# Tuning an antibody Fv against a Bola-like protein from Malassezia

Target sequence: MRVPAILFRAPLVRAPARAFSTSMHVRTEAVTAEEKQGRIISILKAKFAPTDLQVEDISGGCGAFFAIMLTSHAFQGKSTIQAHRMVNKEIKDVIDDIHGLQLKTAAAPE

Starting antibody Fv: VH: EVQLQESGTELVKPGASVKISCKASGYDSELPEAHWVKQRPEQGLEWIGYIDPEKDLIKYNEKFKVKATLTADQSSSTAYMQLNSLTSEDSAVYFCKREDGSFLGIAYWGQGTTLTVSS VL: DIELTQSPSSLSASLGGKVTITCKASQDIDDDLGWYQHKPGKGPRLLIHYATRLAPGIPSRFRGSGSGRDYSFSISNLEGGDIATYYCLQEEDPQTFGGGTKLEIK

Folding the sequences together gives this model.
Amino acid sequence: MRVPAILFRAPLVRAPARAFSTSMHVRTEAVTAEEKQGRIISILKAKFAPTDLQVEDISGGCGAFFAIMLTSHAFQGKSTIQAHRMVNKEIKDVIDDIHGLQLKTAAAPE
Amino acid sequence: EVQLQESGTELVKPGASVKISCKASGYDSELPEAHWVKQRPEQGLEWIGYIDPEKDLIKYNEKFKVKATLTADQSSSTAYMQLNSLTSEDSAVYFCKREDGSFLGIAYWGQGTTLTVSS
Amino acid sequence: DIELTQSPSSLSASLGGKVTITCKASQDIDDDLGWYQHKPGKGPRLLIHYATRLAPGIPSRFRGSGSGRDYSFSISNLEGGDIATYYCLQEEDPQTFGGGTKLEIK
């Protein structure tokens, strides 16, 4: 799935969209959307010390697709793909479906 | 489906310049970078450089920084490479490689442009 | 420049078999390695990126492994369509390619 050009102001599918099947409390809650979001934020803060960071679930609460906006001094002189690769390496283990990420990176002003 | 179409085969004289194009179509995400790669028989593949217009970055392999000039026209989704002061050493197949802006960094390749420099 | 030593330069194998190709970098490249398939008359095709991750649409019989300086690529259950030249590519500046491995299937 190709990631479209972004909106980090989540026109999140509103909560009434019950995009998930519910009710079985089986151990398939393999990491909730909130847990994934928290882990991504923690990792990115630790690794990039961002001056601006937004992480949002854009899959209506399913944790399958995220939008990330990240501004950091670490991206100085890095191409778009280089910066995206740096982020990808840090969060790949959190994202089960690596096709589901919108990512915007920017170099922080000096 | 993303497809990259390069300009056609070129036959040119030594000392001339040539401009090779790489037009992308069928994409539904940004293609922020265009890379260029040279292939000579039995020499393998050599990376020439890339251009990222959004970041105002152009990087060259040191070996090619005098030989090649990279430009892009974002409105037409076309990347260009100009090769200057051609010699027989420049006879090769030239590929464009475009990487999309997804976090996967999927790479797509053109079909190749064959350049022949002969007197 | 980071050199990639790709081995072997050529392989011959049977349908249904398995082959392994190695790529050794002259320094740690932190999994910035891709594997590409190249058939005559076409552009290369991405198979594996980040050393171990399959590109979309690539069957799981293709596999990448390794880290640091030492990387491997394998193809299991070989098919006639796998006849090609395979390259590793490291993505630091300047990017560099392995010397290639020409695969033939008997």
């Amino acid at each position: 799935m190709r990631v479209p050009a972004i909106l980090f102001r989540a026109p999140l599918v509103r909560a009434p969209a019950r995009a998930f099947s519910t009710s079985m409390h089986v151990r398939t809650e393999a990491v909730t959307a909130e847990e994934k979001q928290g882990r991504i934020i923690s990792i990115l803060k630790a690794k990039f010390a961002p001056t601006d960071l937004q992480v949002e679930d854009i899959s209506g609460g399913c944790g399958a697709f995220f939008a990330i906006m990240l501004t950091s001094h670490a991206f100085q002189g890095k191409s778009t793909i280089q910066a995206h690769r740096m982020v990808n390496k840090e969060i790949k283990d959190v994202i089960d479906d690596i096709h589901g990420l919108q990512l915007k990176t920017a170099a922080a002003p000096e | 489906e993303v497809q990259l179409q390069e300009s056609g085969t070129e036959l040119v004289k030594p000392g001339a310049s040539v401009k090779i194009s790489c037009k992308a179509s069928g994409y539904d995400s940004e293609l922020p970078e265009a890379h260029w790669v040279k292939q000579r028989p039995e020499q393998g593949l050599e990376w020439i450089g890339y251009i990222d217009p959004e970041k105002d970055l152009i990087k060259y392999n040191e070996k090619f920084k005098v030989k090649a000039t990279l430009t892009a026209d974002q409105s037409s989704s076309t990347a260009y490479m100009q090769l200057n002061s051609l010699t027989s050493e420049d006879s090769a197949v030239y590929f464009c490689k475009r990487e999309d802006g997804s976090f996967l960094g999927i790479a797509y390749w053109g079909q190749g442009t064959t350049l022949t420099v002969s007197s | 420049d980071i050199e990639l030593t790709q081995s072997p330069s050529s392989l011959s194998a049977s349908l249904g078999g398995k082959v392994t190709i190695t790529c050794k970098a002259s320094q740690d490249i932190d999994d910035d390695l891709g594997w590409y398939q190249h058939k005559p008359g076409k552009g290369p095709r991405l198979l594996i990126h980040y050393a171990t991750r399959l590109a979309p649409g690539i069957p799981s019989r293709f596999r990448g492994s390794g880290s640091g300086r030492d990387y491997s690529f394998s193809i299991s259950n070989l098919e006639g369509g796998d006849i090609a030249t395979y390259y590793c590519l490291q993505e630091e500046d300047p990017q560099t390619f392995g010397g290639g491995t020409k695969l033939e299937i008997k």

The site centred on a target helix bearing Thr80, Ile81, His84, Arg85, Asn88 and Lys89, flanked by loop residues such as Ser79 and a strand including Leu101 to Leu103. Initially, heavy-chain CDR-H1 and CDR-H2 gathered around the start of the helix, CDR-H3 reached along it toward the strand, and acidic light-chain residues paired with target Arg85 and Lys89.

Numbering is sequential along each chain. All structures and binding outcomes were computed from models, not measured.

## Step 1. Heavy-chain E30T

The predicted outcome of heavy-chain E30T was no real change in binding. Neither glutamate nor threonine at this CDR-H1 position held a lasting contact with the target, so the charge probably mattered little. The starting Fv remained the working design.

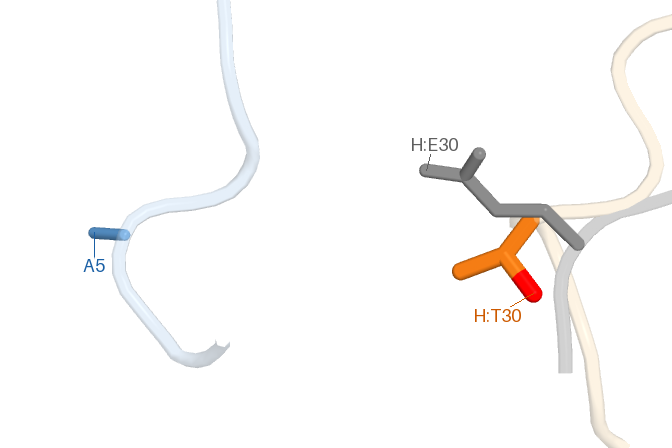
Heavy-chain E30T is shown with target Ala5, with the old side chain gray, the new one orange and the target residue blue. The close-ups each come from a single predicted structure, whose polar contacts are dashed; a bond that most other predictions lack is treated as absent in the text.

## Step 2. Heavy-chain L57Y + light-chain P56D

When heavy-chain L57Y + light-chain P56D was introduced, the modelled complex was weaker. In CDR-H2, Tyr57 kept leucine's contacts with target Lys78 and Ser79 and added Gly77, but neighbouring heavy-chain Lys55 lost its hydrogen bond to target Thr80. Light-chain position 56 stayed clear of the target. The larger ring may have disturbed its own loop, although neither substitution was tested alone. Both were discarded.

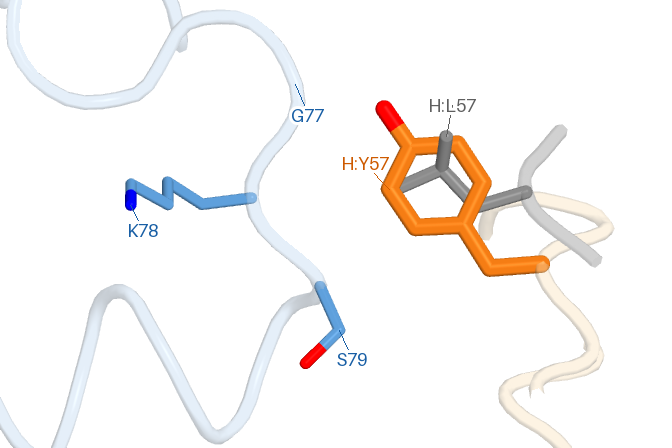
Heavy-chain L57Y is shown with target Gly77, Lys78 and Ser79.

## Step 3. Heavy-chain E33Y + light-chain Y50H

With heavy-chain E33Y + light-chain Y50H in place, the binder was predicted to underperform the working design by a wide margin. Glu33 in CDR-H1 had hydrogen-bonded to target Ser79 and the Ile81 backbone, while Tyr50 in CDR-L2 had rested against target Arg85 and Lys89. The variant could not be placed reliably on the target, leaving its contacts unknown, and was dropped.

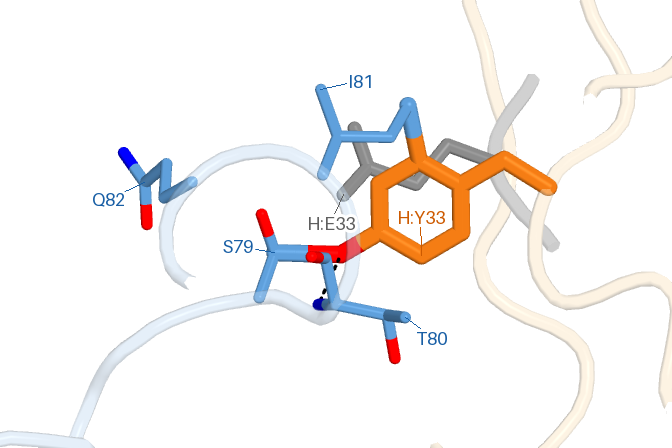
Heavy-chain E33Y is shown with target Ser79, Thr80, Ile81 and Gln82.

## Step 4. Heavy-chain E33F + light-chain D30Y

The computed outcome of heavy-chain E33F + light-chain D30Y was a large loss of binding. The pair removed both the hydrogen-bonding carboxylate of Glu33 and the salt bridge from Asp30, in CDR-L1, to target Lys89. Again no dependable binding geometry emerged, and the pair was rejected. An aromatic ring at heavy-chain position 33 was common to both losses, suggesting crowding at the helix start, though the light-chain substitutions could have contributed.

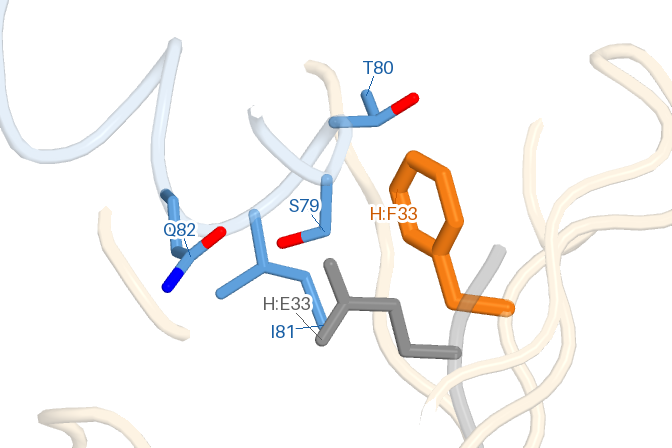
Heavy-chain E33F is shown with target Ser79, Thr80, Ile81 and Gln82.

## Step 5. Heavy-chain F103G + L104E

When heavy-chain F103G + L104E was introduced, the predicted complex was tighter. Both of these CDR-H3 residues had lain against target Ile98 and His99, with Phe103 also contacting Leu101 and hydrogen-bonding through its backbone to Asn88. Their replacements only grazed the target.

However, the backbone of heavy-chain Ser102 took over the Asn88 bond, light-chain Asp32 gained a salt bridge to target Arg85, and light-chain Tyr50 reached target Lys92. A more flexible, polar loop may have let the Fv settle better against the helix. This variant became the working design.

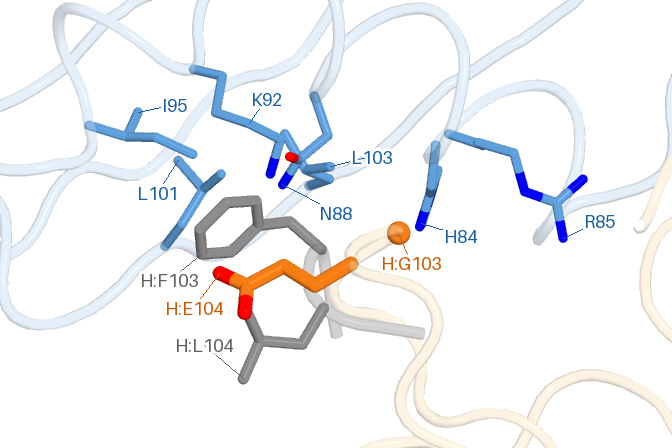
Heavy-chain F103G + L104E is shown with target residues including His84, Arg85, Asn88 and Ile95.

## Step 6. Heavy-chain G101N + light-chain Y50T

With heavy-chain G101N + light-chain Y50T in place, the binder was predicted to match the working design. In CDR-H3, Asn101 traded glycine's backbone hydrogen bond to target His84 for glancing contacts there and along the strand. The shorter light-chain Thr50 gave up tyrosine's contacts with target Lys89 and Lys92. These interactions appeared dispensable in this setting, but the pair was not adopted.

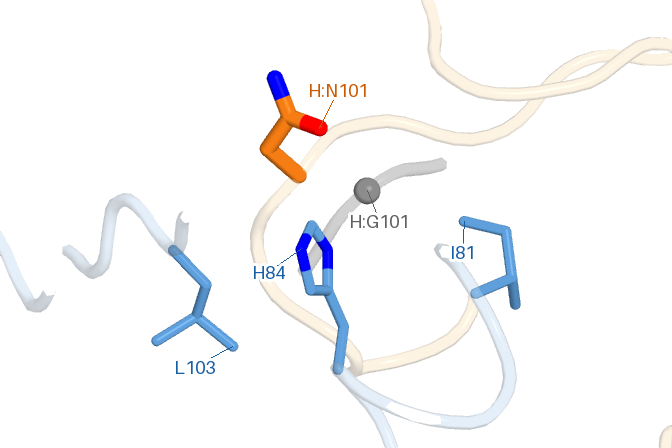
Heavy-chain G101N is shown with target Ile81, His84 and Leu103.

## Step 7. Heavy-chain E33N + G103Y

The modelled outcome of heavy-chain E33N + G103Y was essentially unchanged binding. Asn33 still hydrogen-bonded to target Ser79 and touched Ile81, but lost the bond to the Ile81 backbone. Tyr103 lay against target Ile95, Gly100, Leu101 and Leu103, and its backbone bonded to Asn88. Meanwhile, heavy-chain Gly101 and Ser102 lost their backbone bonds to the target. Gains and losses may have cancelled, and the working design stood.

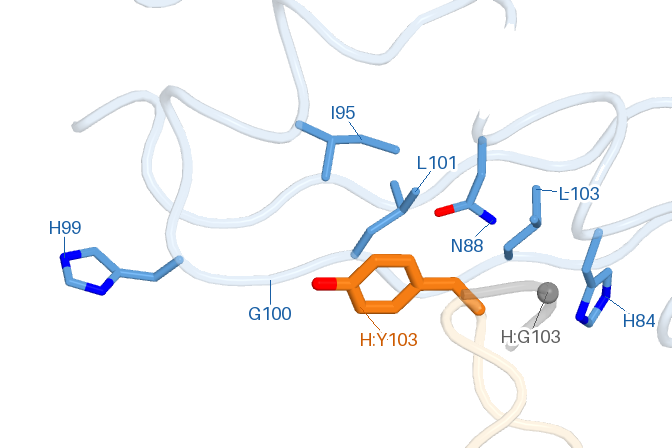
Heavy-chain G103Y is shown with target residues including Asn88, Ile95, Leu101 and Leu103, with the old binder overlaid on the new pose.

## Step 8. Heavy-chain E99Y

When heavy-chain E99Y was introduced, the computed complex was tighter. Glu99, at the base of CDR-H3, touched target Ile81 but no longer made its original salt bridge to Arg85. Tyrosine kept the Ile81 contact, and its ring plausibly suited that hydrophobic side chain better than a carboxylate did.

The loop's hydrogen bonds also rearranged. Heavy-chain Gly101 released target His84, Gly103 took over the bond to target Asn88, and Ser102 paired backbone to backbone with target Leu103. The substitution was carried forward.

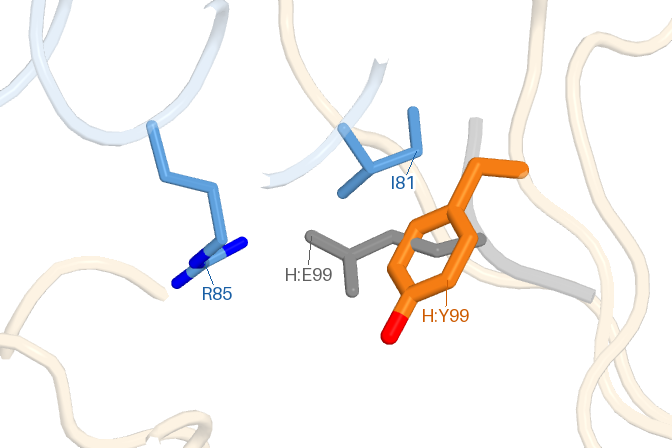
Heavy-chain E99Y is shown with target Ile81 and Arg85.

## Step 9. Heavy-chain E33M + light-chain D31E

With heavy-chain E33M + light-chain D31E in place, the binder was predicted to equal the working design. Met33 replaced glutamate's hydrogen bonds at target Ser79 to Ile81 with nonpolar contact against Thr80 and Ile81. In CDR-L1, Glu31 preserved aspartate's salt bridge to target Lys92. A flexible, uncharged side chain thus seemed tolerable at heavy-chain position 33. Neither substitution was kept.

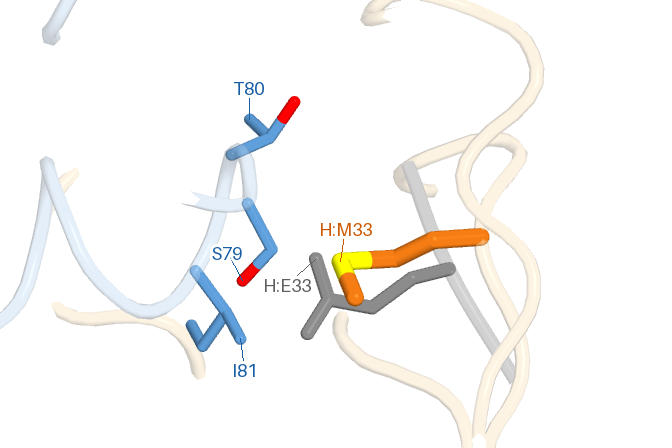
Heavy-chain E33M is shown with target Ser79, Thr80 and Ile81.

## Step 10. Heavy-chain Y99L

The predicted outcome of heavy-chain Y99L was a large loss of binding. Leucine still touched target Ile81, and heavy-chain Lys55 even regained a hydrogen bond to target Thr80, so the contacts did not explain the drop. Hydrophobicity alone was evidently insufficient; tyrosine's reach, flat ring or hydroxyl may have supported the loop. Tyr99 stayed.

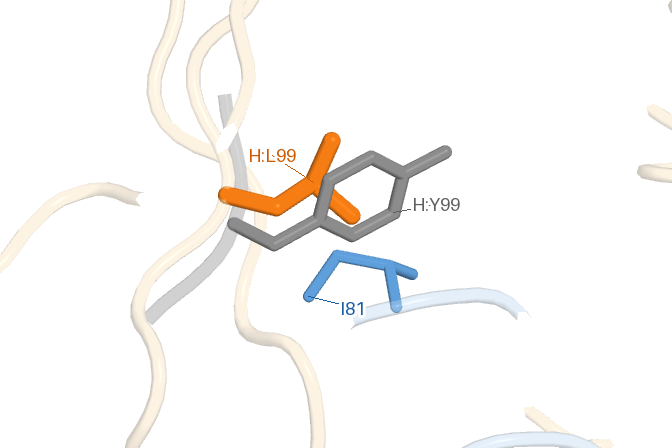
Heavy-chain Y99L is shown with target Ile81.

## Step 11. Heavy-chain P32T + G105D

When heavy-chain P32T + G105D was introduced, the modelled complex was about as tight as before. In CDR-H1, Thr32 retained proline's contacts with target Thr80 and Ile81 and added a hydrogen bond to Thr80. In CDR-H3, where glycine had merely brushed target Arg85, Asp105 met Ile81 and hydrogen-bonded to His84. The new bonds may only have repaid the cost of shedding water from polar groups. The pair was set aside.

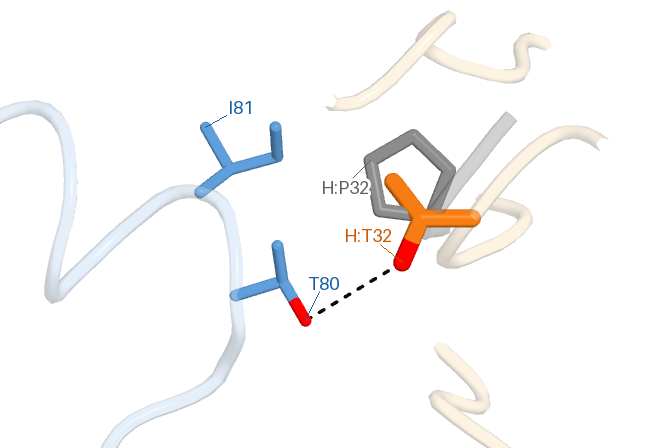
Heavy-chain P32T is shown with target Thr80 and Ile81.

## Step 12. Heavy-chain G101A + S102D

With heavy-chain G101A + S102D in place, the binder was predicted to outperform the working design. Ala101 added a faint contact with target Leu103 to glycine's with His84, and Asp102 kept serine's backbone pairing with Leu103. In CDR-H1, heavy-chain Leu31 settled against target Thr80 and Ile81 as Pro32 left Thr80. The substitutions may have steadied CDR-H3 in a useful shape, though their contributions could not be separated. Both entered the working design.

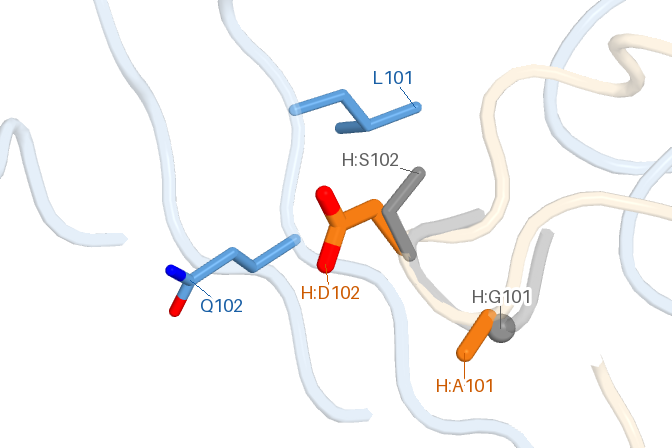
Heavy-chain G101A + S102D is shown with target Leu101 and Gln102.

## Step 13. Heavy-chain E33N + D102F

The computed outcome of heavy-chain E33N + D102F was a loss of binding. Asn33 kept a hydrogen bond to the target Ile81 backbone but lost those to Ser79 and Thr80. Phe102 abandoned the pairing with target Leu103 and only skimmed Leu101 and Gln102, while heavy-chain Leu31 left target Thr80 and Ile81. Since E33N had been tolerated in step 7, phenylalanine was the likelier cause, though the background differed. Both were discarded.

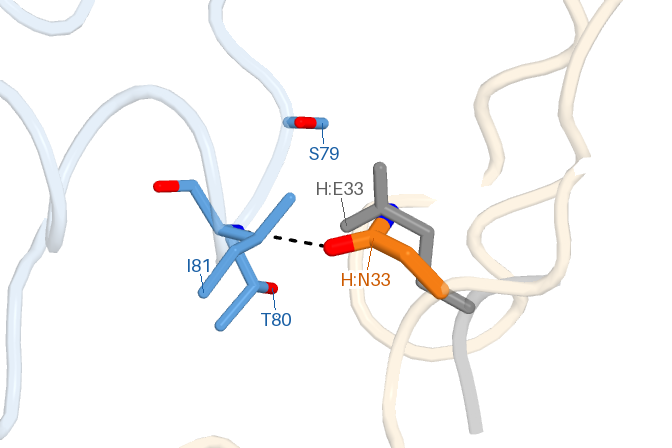
Heavy-chain E33N is shown with target Ser79, Thr80 and Ile81, with the old binder overlaid on the new pose.

## Step 14. Heavy-chain L31G + G103E

When heavy-chain L31G + G103E was introduced, the predicted complex was weaker. Removing the Leu31 side chain erased its contacts with target Thr80, Ile81 and His84. Glu103 lost glycine's backbone bond to target Asn88 and found no replacement. Either loss could have outweighed a new contact between heavy-chain Glu104 and target Ile95, and the pair was dropped.

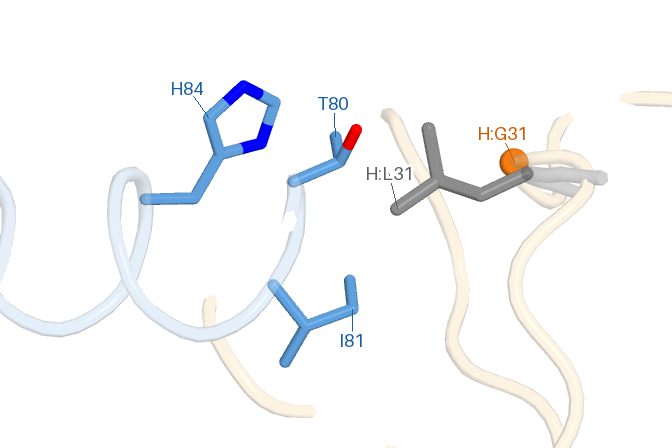
Heavy-chain L31G is shown with target Thr80, Ile81 and His84.

## Step 15. Heavy-chain Y99L + D102Y

With heavy-chain Y99L + D102Y in place, the binder was predicted to fall far short of the working design. Leu99 still touched target Ile81, but Tyr102 leaned on target Gln102 instead of pairing with Leu103. The Fv shifted, losing the heavy-chain Gly103 bond to target Asn88 and the Leu31 contacts with target Thr80 and Ile81. Y99L alone had been costly, so Tyr102's share was uncertain. Neither was retained.

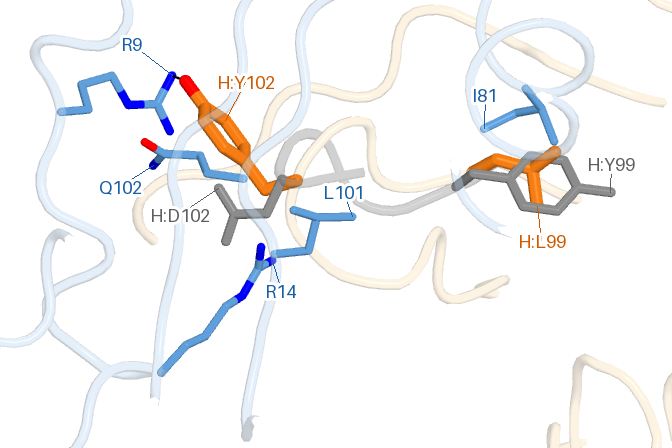
Heavy-chain Y99L + D102Y is shown with target residues including Ile81, Leu101 and Gln102, with the old binder overlaid on the new pose.

## Step 16. Heavy-chain K59T + I106F

The modelled outcome of heavy-chain K59T + I106F was a loss of binding. Neither position 59 in CDR-H2 nor 106 in CDR-H3 engaged the target consistently, before or after. Yet heavy-chain Leu31 again left target Thr80 and Ile81, suggesting an indirect effect on loop placement. The pair was rejected.

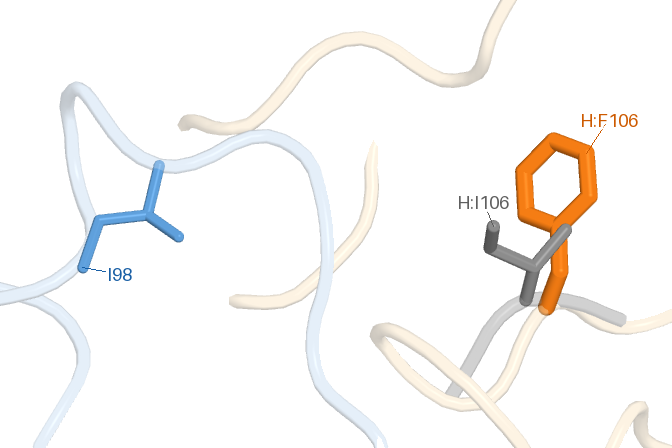
Heavy-chain I106F is shown with target Ile98.

## The final design and its lessons

The best design was that of step 12, carrying heavy-chain E99Y + G101A + S102D + F103G + L104E, all in CDR-H3. It was predicted to bind far better than the starting Fv, with a confidently modelled interface.

Final sequence: VH: EVQLQESGTELVKPGASVKISCKASGYDSELPEAHWVKQRPEQGLEWIGYIDPEKDLIKYNEKFKVKATLTADQSSSTAYMQLNSLTSEDSAVYFCKRYDADGEGIAYWGQGTTLTVSS VL: DIELTQSPSSLSASLGGKVTITCKASQDIDDDLGWYQHKPGKGPRLLIHYATRLAPGIPSRFRGSGSGRDYSFSISNLEGGDIATYYCLQEEDPQTFGGGTKLEIK

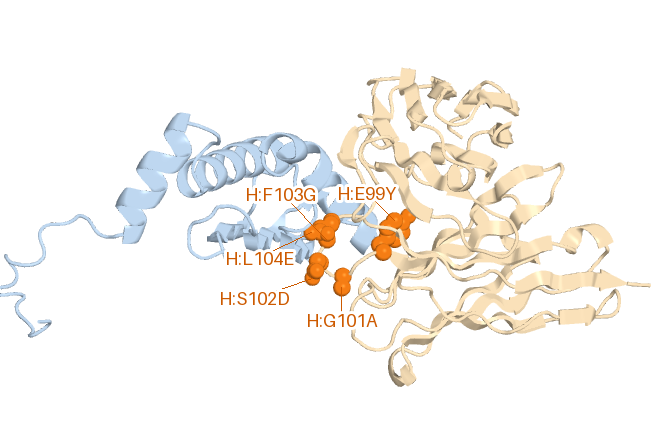
The final complex is shown with the target pale blue, the binder pale orange and the side chains that differ from the start as orange spheres.

The predictions favored covering target Ile81 with heavy-chain Leu31 and Tyr99, while heavy-chain Glu33, Asp52 and Glu54 accepted hydrogen bonds around target Ser79 and Thr80. In CDR-H3, they favored compact residues at 101 to 103, with the backbones of Asp102 and Gly103 bonding to target Leu103 and Asn88, and Glu104 bonding to the target Leu101 backbone. The basic side of the helix was matched by light-chain acids: Asp32 and Glu91 for target Arg85, and Asp30 and Glu92 for Lys89.

The clearest substitution to avoid was leucine for heavy-chain Tyr99. Aromatic residues at heavy-chain 33 or 102, and stripping the Leu31 side chain, also accompanied predicted losses, though only in paired substitutions. Overall, the models favored a CDR-H3 whose backbone fitted the target's helix and strand over one that simply added side-chain contacts.